Reading the Interface of a Minibinder and a Deaminase

The surface this binder covers on 2-iminobutanoate/2-iminopropanoate deaminase is made of loops. They present alanines, glycines, prolines and a few larger hydrophobic side chains, along with polar groups that include arginines and aspartates. The binder is a helical miniprotein of 89 residues. Every structure here, and every gain or loss in binding, is a computational estimate rather than a measurement.

Target sequence: MKEIVQTPAAPAAIGPYSQAVTFGNLVVTSGQIPLTPAGDLVSGGITEQTEQVIANLRAVLAAAGTDLDRVVKTTVFLADMTEFAAMNAVYEAHFRAPYPARSTVQVARLPRDVRVEIEVLAERH

Starting binder: GLKVLSKKEMEKYLEKAGKKIAKQVLEQIEKGGLDSETFTFKAFKDFVKWDAEKKYGAEDIDEAILEKVAKKWWKKLKKKVKAFKKAQQ

Each mutant is made from the parent, the best design so far, and compared with it. An edit is carried forward only if it improves on the parent.

What happens to affinity when Gly33Leu is introduced into the binder? Predicted affinity falls sharply. This loop glycine only grazes target Gln6, Thr7, Pro8 and Ala12, and with leucine the binder cannot be placed reliably. Leucine adds bulk and restricts the backbone, but the contacts do not explain the loss.

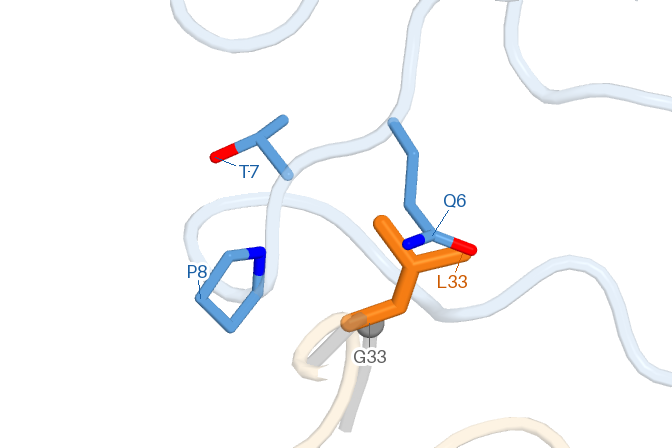
Gly33Leu overlaid on the parent's pose by target Gln6, Thr7 and Pro8, with the old residue gray, the new one orange and target residues blue. These views use one predicted model apiece and draw its polar contacts as dashes; the text goes by what most predictions agree on, which may be fewer bonds.

Does binding go up, go down or stay flat after Gln24His? Far down, by prediction. Gln24, in the binder's first helix, rests against target Ile14, while the mutant has no dependable binding position. A rigid ring may fit there less easily than a flexible glutamine.

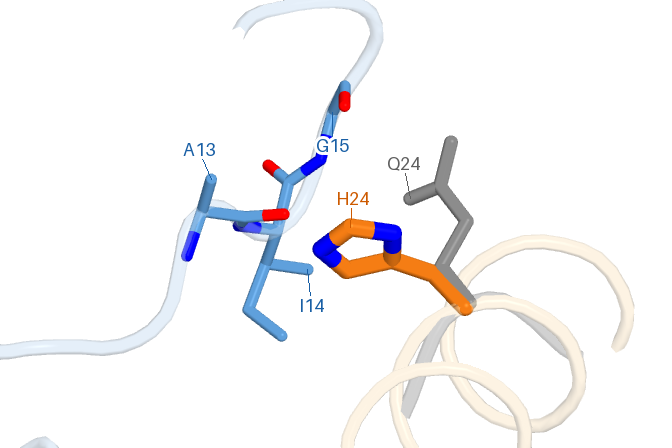
Gln24His overlaid on the parent's pose, with target Ala13, Ile14 and Gly15.

Does the Thr38Tyr mutant bind more tightly than the parent? No, it is expected to bind far more weakly. The binder's loop threonine just brushes target Ala38. Tyrosine offers more surface, yet no convincing complex forms, perhaps because the loop cannot accommodate a large ring.

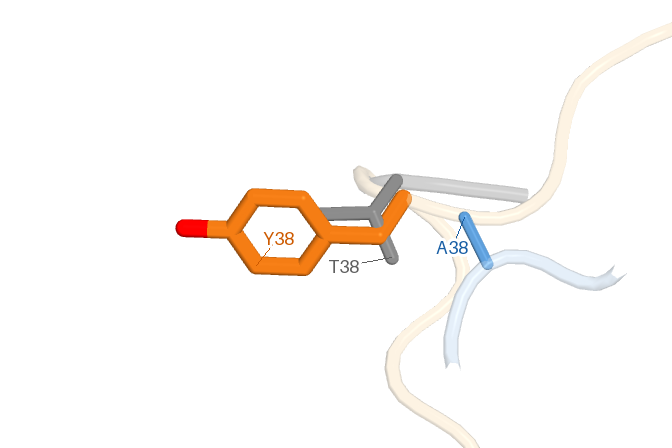
Thr38Tyr overlaid on the parent's pose, beside target Ala38.

What does Ala43Tyr do to the binder's affinity? It greatly lowers the computed affinity. Ala43, in the second helix, lies against target Gly39, and the mutant's placement is uncertain. Glycine lets a partner come right up to the backbone, which probably leaves too little room for tyrosine.

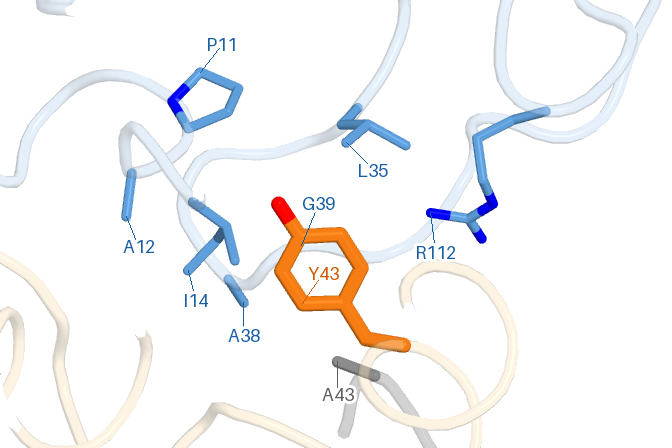
Ala43Tyr among target residues including Ile14, Leu35, Ala38 and Gly39.

Is complex formation favored or disfavored by Ile21His? Strongly disfavored, in the prediction. Ile21, in the binder's first helix, makes only glancing contact with target Ile14, yet histidine leaves the docking unresolved. The hydrophobic isoleucine may help support the binder's own fold.

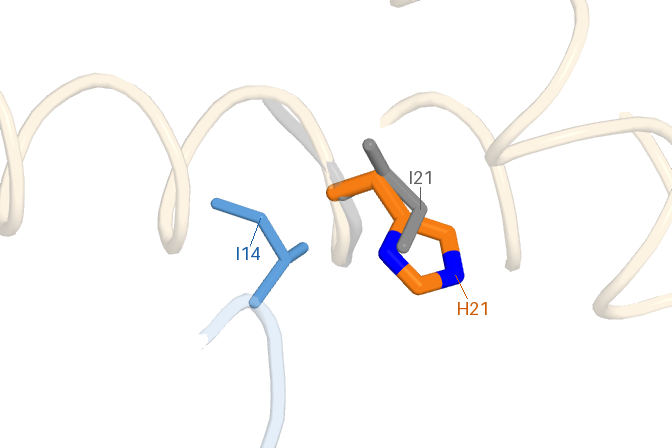
Ile21His overlaid on the parent's pose, near target Ile14.

What happens to affinity with Ala43Ser? Modelled affinity drops steeply. Serine keeps alanine's contact with target Gly39 and adds hydrogen bonds to Asp40 and to the backbone of Ala38, Gly39 and Asp40. Polar groups must shed water to pair up, and these bonds may not repay that cost.

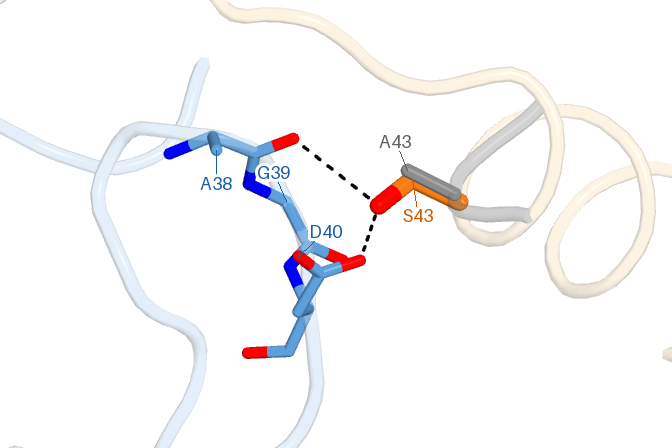
Ala43Ser beside target Ala38, Gly39 and Asp40.

Up, down or flat: where does binding go after Phe47Ser? Predicted binding goes a long way down. Phe47, in the binder's second helix, presses against target Ile14, and with serine no trustworthy arrangement emerges. A small polar side chain probably cannot cover the hydrophobic surface that the ring does.

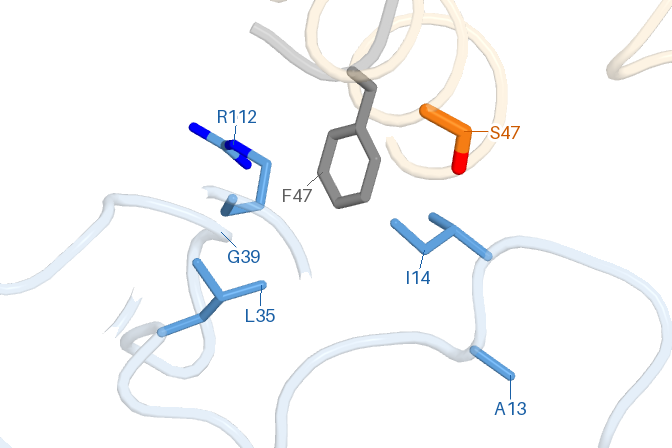
Phe47Ser with target Ala13, Ile14, Leu35, Gly39 and Arg112.

Does the Ala43Gly mutant bind more tightly than the parent? No, predicted binding is weaker, though the loss is smaller than with tyrosine or serine. Without the methyl group, packing against target Gly39 fades to a light touch on Gly39 and Asp40, and the helix may also loosen. Together, these edits suggest a preference for a small nonpolar side chain.

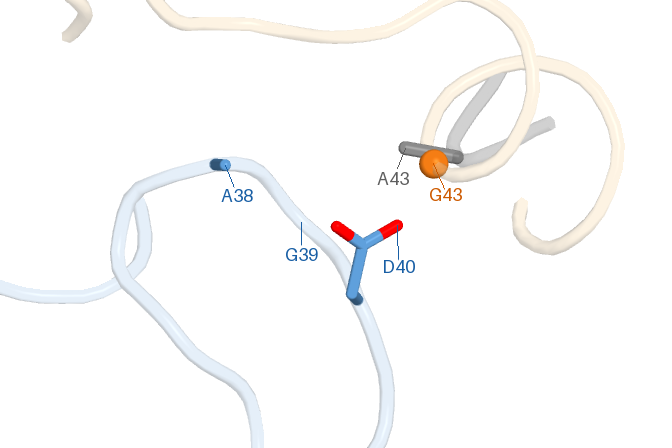
Ala43Gly beside target Ala38, Gly39 and Asp40.

What does Phe47Gln do to affinity? It lowers the expected affinity, less severely than serine does. Glutamine still reaches target Ile14 and adds a hydrogen bond to Arg112, while binder Gln28 trades its packing against target Ile14 for Ala13. The longer side chain seems to replace part of what phenylalanine supplies, but not all of it.

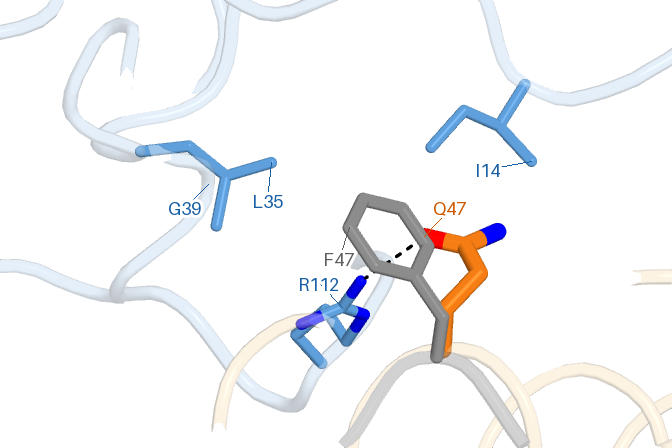
Phe47Gln with target Ile14, Leu35, Gly39 and Arg112.

Does Thr38Trp favor or disfavor complex formation? It is predicted to disfavor it heavily. Where threonine skims target Ala38, tryptophan leaves the binder's position in doubt. This echoes tyrosine and supports the inference that large rings suit this loop position poorly.

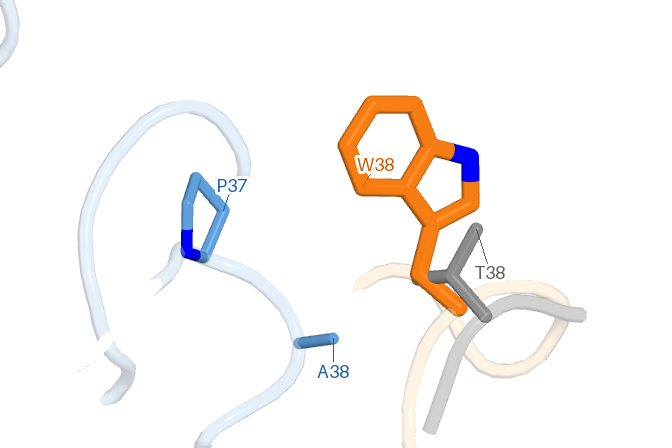
Thr38Trp near target Pro37 and Ala38.

What happens to affinity when the binder carries Gln28His? Computed affinity falls. Gln28, in the first helix, sits against target Ala12 and Ile14 and hydrogen bonds to the backbone of Ala13. Histidine keeps that bond, adds one to target Gln6 and contacts Ala12 and Ala13, but it gives up Ile14. That lost packing may outweigh the additions.

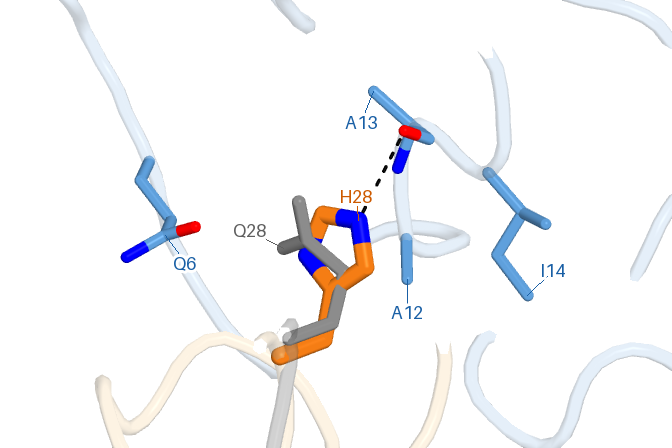
Gln28His with target Gln6, Ala12, Ala13 and Ile14.

Is binding up, down or flat after Leu34Val? Sharply down, as modelled. The binder's loop leucine leans on target Ala12, whereas the mutant finds no reliable seat. Valine is also hydrophobic, but it is shorter and branches nearer the backbone, so reach and shape probably matter here.

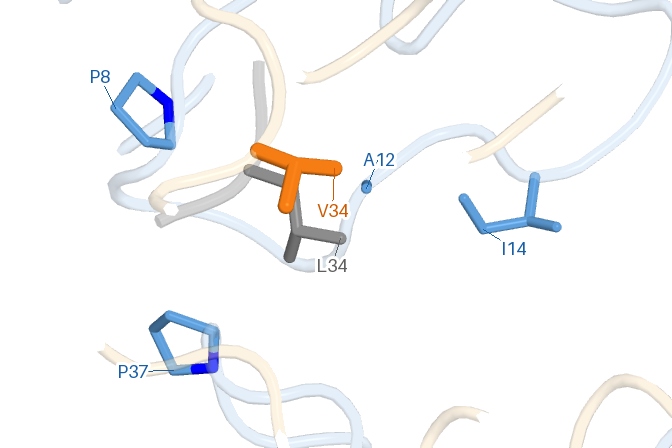
Leu34Val among target Pro8, Ala12, Ile14 and Pro37.

Does the Phe39Gln mutant hold the target more tightly than the parent does? No, its predicted binding is much weaker. Phe39, in the binder's loop, hardly meets target Ala38, yet with glutamine the whole complex becomes uncertain. So faint a contact does not explain the loss, and the ring may instead help hold the loop in shape.

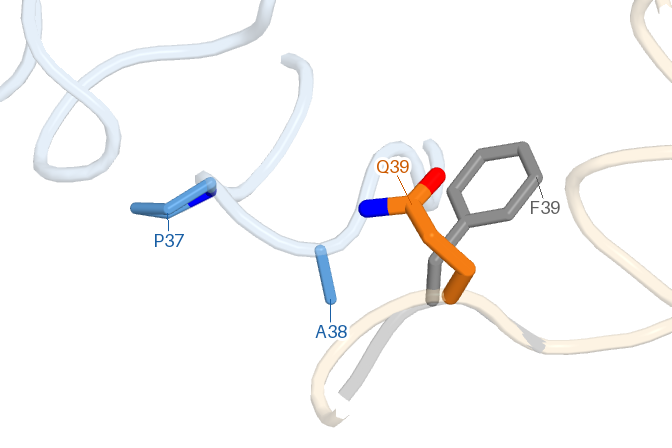
Phe39Gln overlaid on the parent's pose, near target Pro37 and Ala38.

What does Lys54Ile do to the binder's affinity? It raises the predicted affinity, and this mutant replaces the starting design as the parent. Lys54, in the second helix, has no lasting contact with the target, and isoleucine only brushes target Arg109. However, binder Trp50 now packs against Arg109, and binder Gln28 against target Ala13. Removing a positive charge may let the arginine settle closer to the helix.

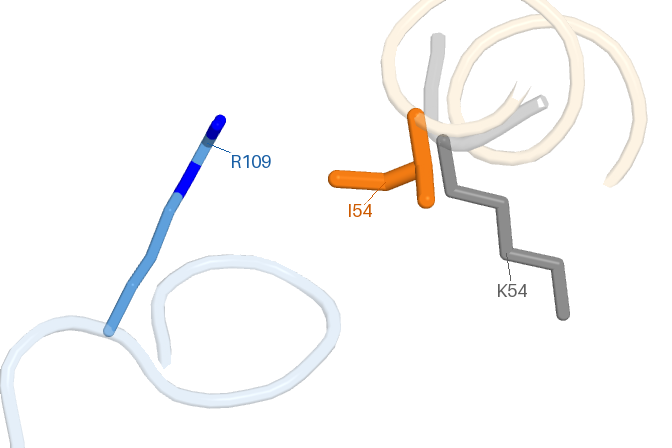
Lys54Ile near target Arg109.

Is complex formation favored or disfavored by Gly33Leu in this parent? Favored, by prediction, so the edit is carried forward alongside Lys54Ile. Leucine turns glycine's faint contacts into packing against target Gln6 and Thr7. Binder Glu53 gains a salt bridge with target Arg109, though it also comes near the like charge of target Asp113. Binder Lys31 loses its backbone hydrogen bond to target Gln6, and binder Ala43 its packing against target Gly39. The same edit does far worse in the starting design, so its effect depends on Lys54Ile, perhaps through a small shift in how the binder sits.

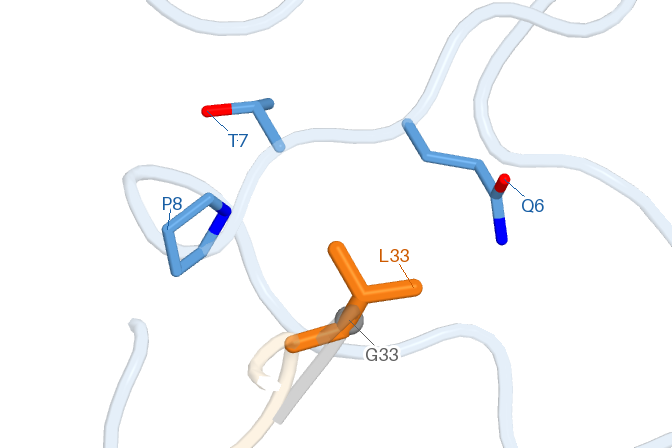
Gly33Leu beside target Gln6, Thr7 and Pro8.

What happens to affinity when Val25Leu is added? Expected affinity falls. Val25, in the binder's first helix, scarcely reaches target Ile14, and leucine packs against it. Yet binder Gln28 loses its own packing there, and binder Leu34 loses target Ala12. The larger side chain may gain its contact by displacing its neighbors.

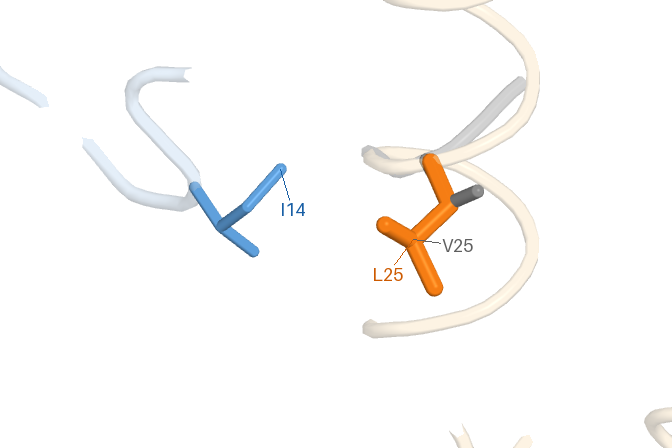
Val25Leu beside target Ile14.

Does Leu33Arg send binding up, send it down or leave it flat? Computed binding goes far down. Arginine keeps leucine's contact with target Gln6 but loses Thr7, while binder Ala43 returns to target Gly39. A long charged side chain probably fits this patch less snugly and costs more to remove from water.

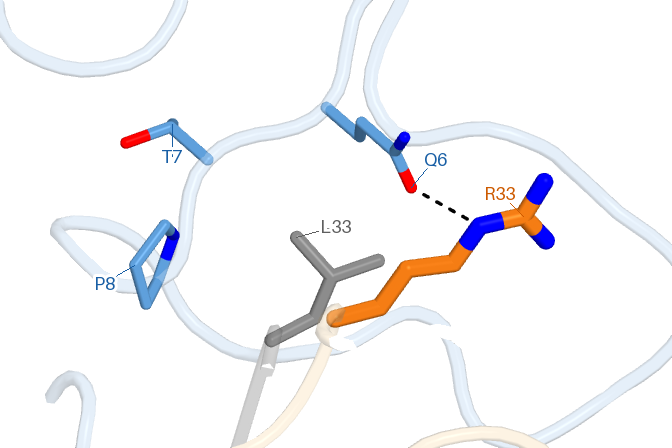
Leu33Arg beside target Gln6, Thr7 and Pro8.

The best design overall carries Lys54Ile and Gly33Leu. It is predicted to bind far better than the starting design, and its interface is modelled with confidence.

Final binder: GLKVLSKKEMEKYLEKAGKKIAKQVLEQIEKGLLDSETFTFKAFKDFVKWDAEIKYGAEDIDEAILEKVAKKWWKKLKKKVKAFKKAQQ

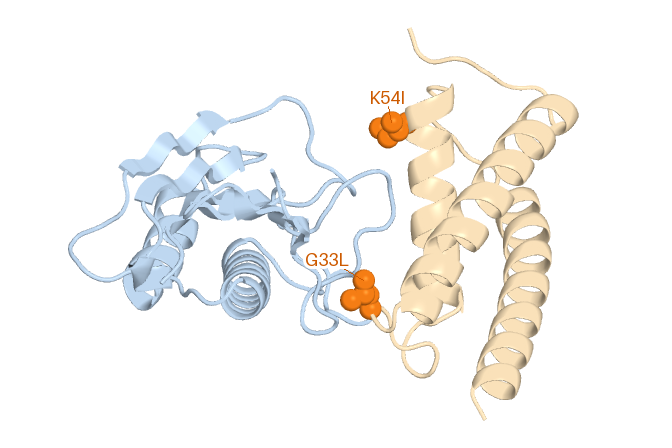
The whole final complex, with the target pale blue, the binder pale orange and the side chains from Gly33Leu and Lys54Ile as orange spheres.

What, then, does this target want from a binder? The predictions favor close packing along its loops. Binder Gln28 lies against target Ala12 and Ile14, Leu34 reaches target Ala12, and Leu33 covers target Gln6 and Thr7, a benefit seen only with isoleucine in place of lysine at binder position 54. On the second helix, the aromatic Phe47 spans target Ile14 and Arg112. Binder Trp50 meets target Arg109, Pro111 and Arg112, and binder Glu53 pairs with that Arg109, although neither position is varied here.

The predictions also favor keeping the binder's Ile21, Gln24, Val25, Phe39 and small Ala43, even though they make little direct contact in the final complex. They disfavor large rings at binder positions 38 and 43, histidine at 21, 24 or 28, a shorter side chain at 34, polar replacements for the phenylalanines at 39 and 47, and arginine at 33. An added hydrogen bond or contact is not enough by itself, and has to be weighed against the packing it may disturb.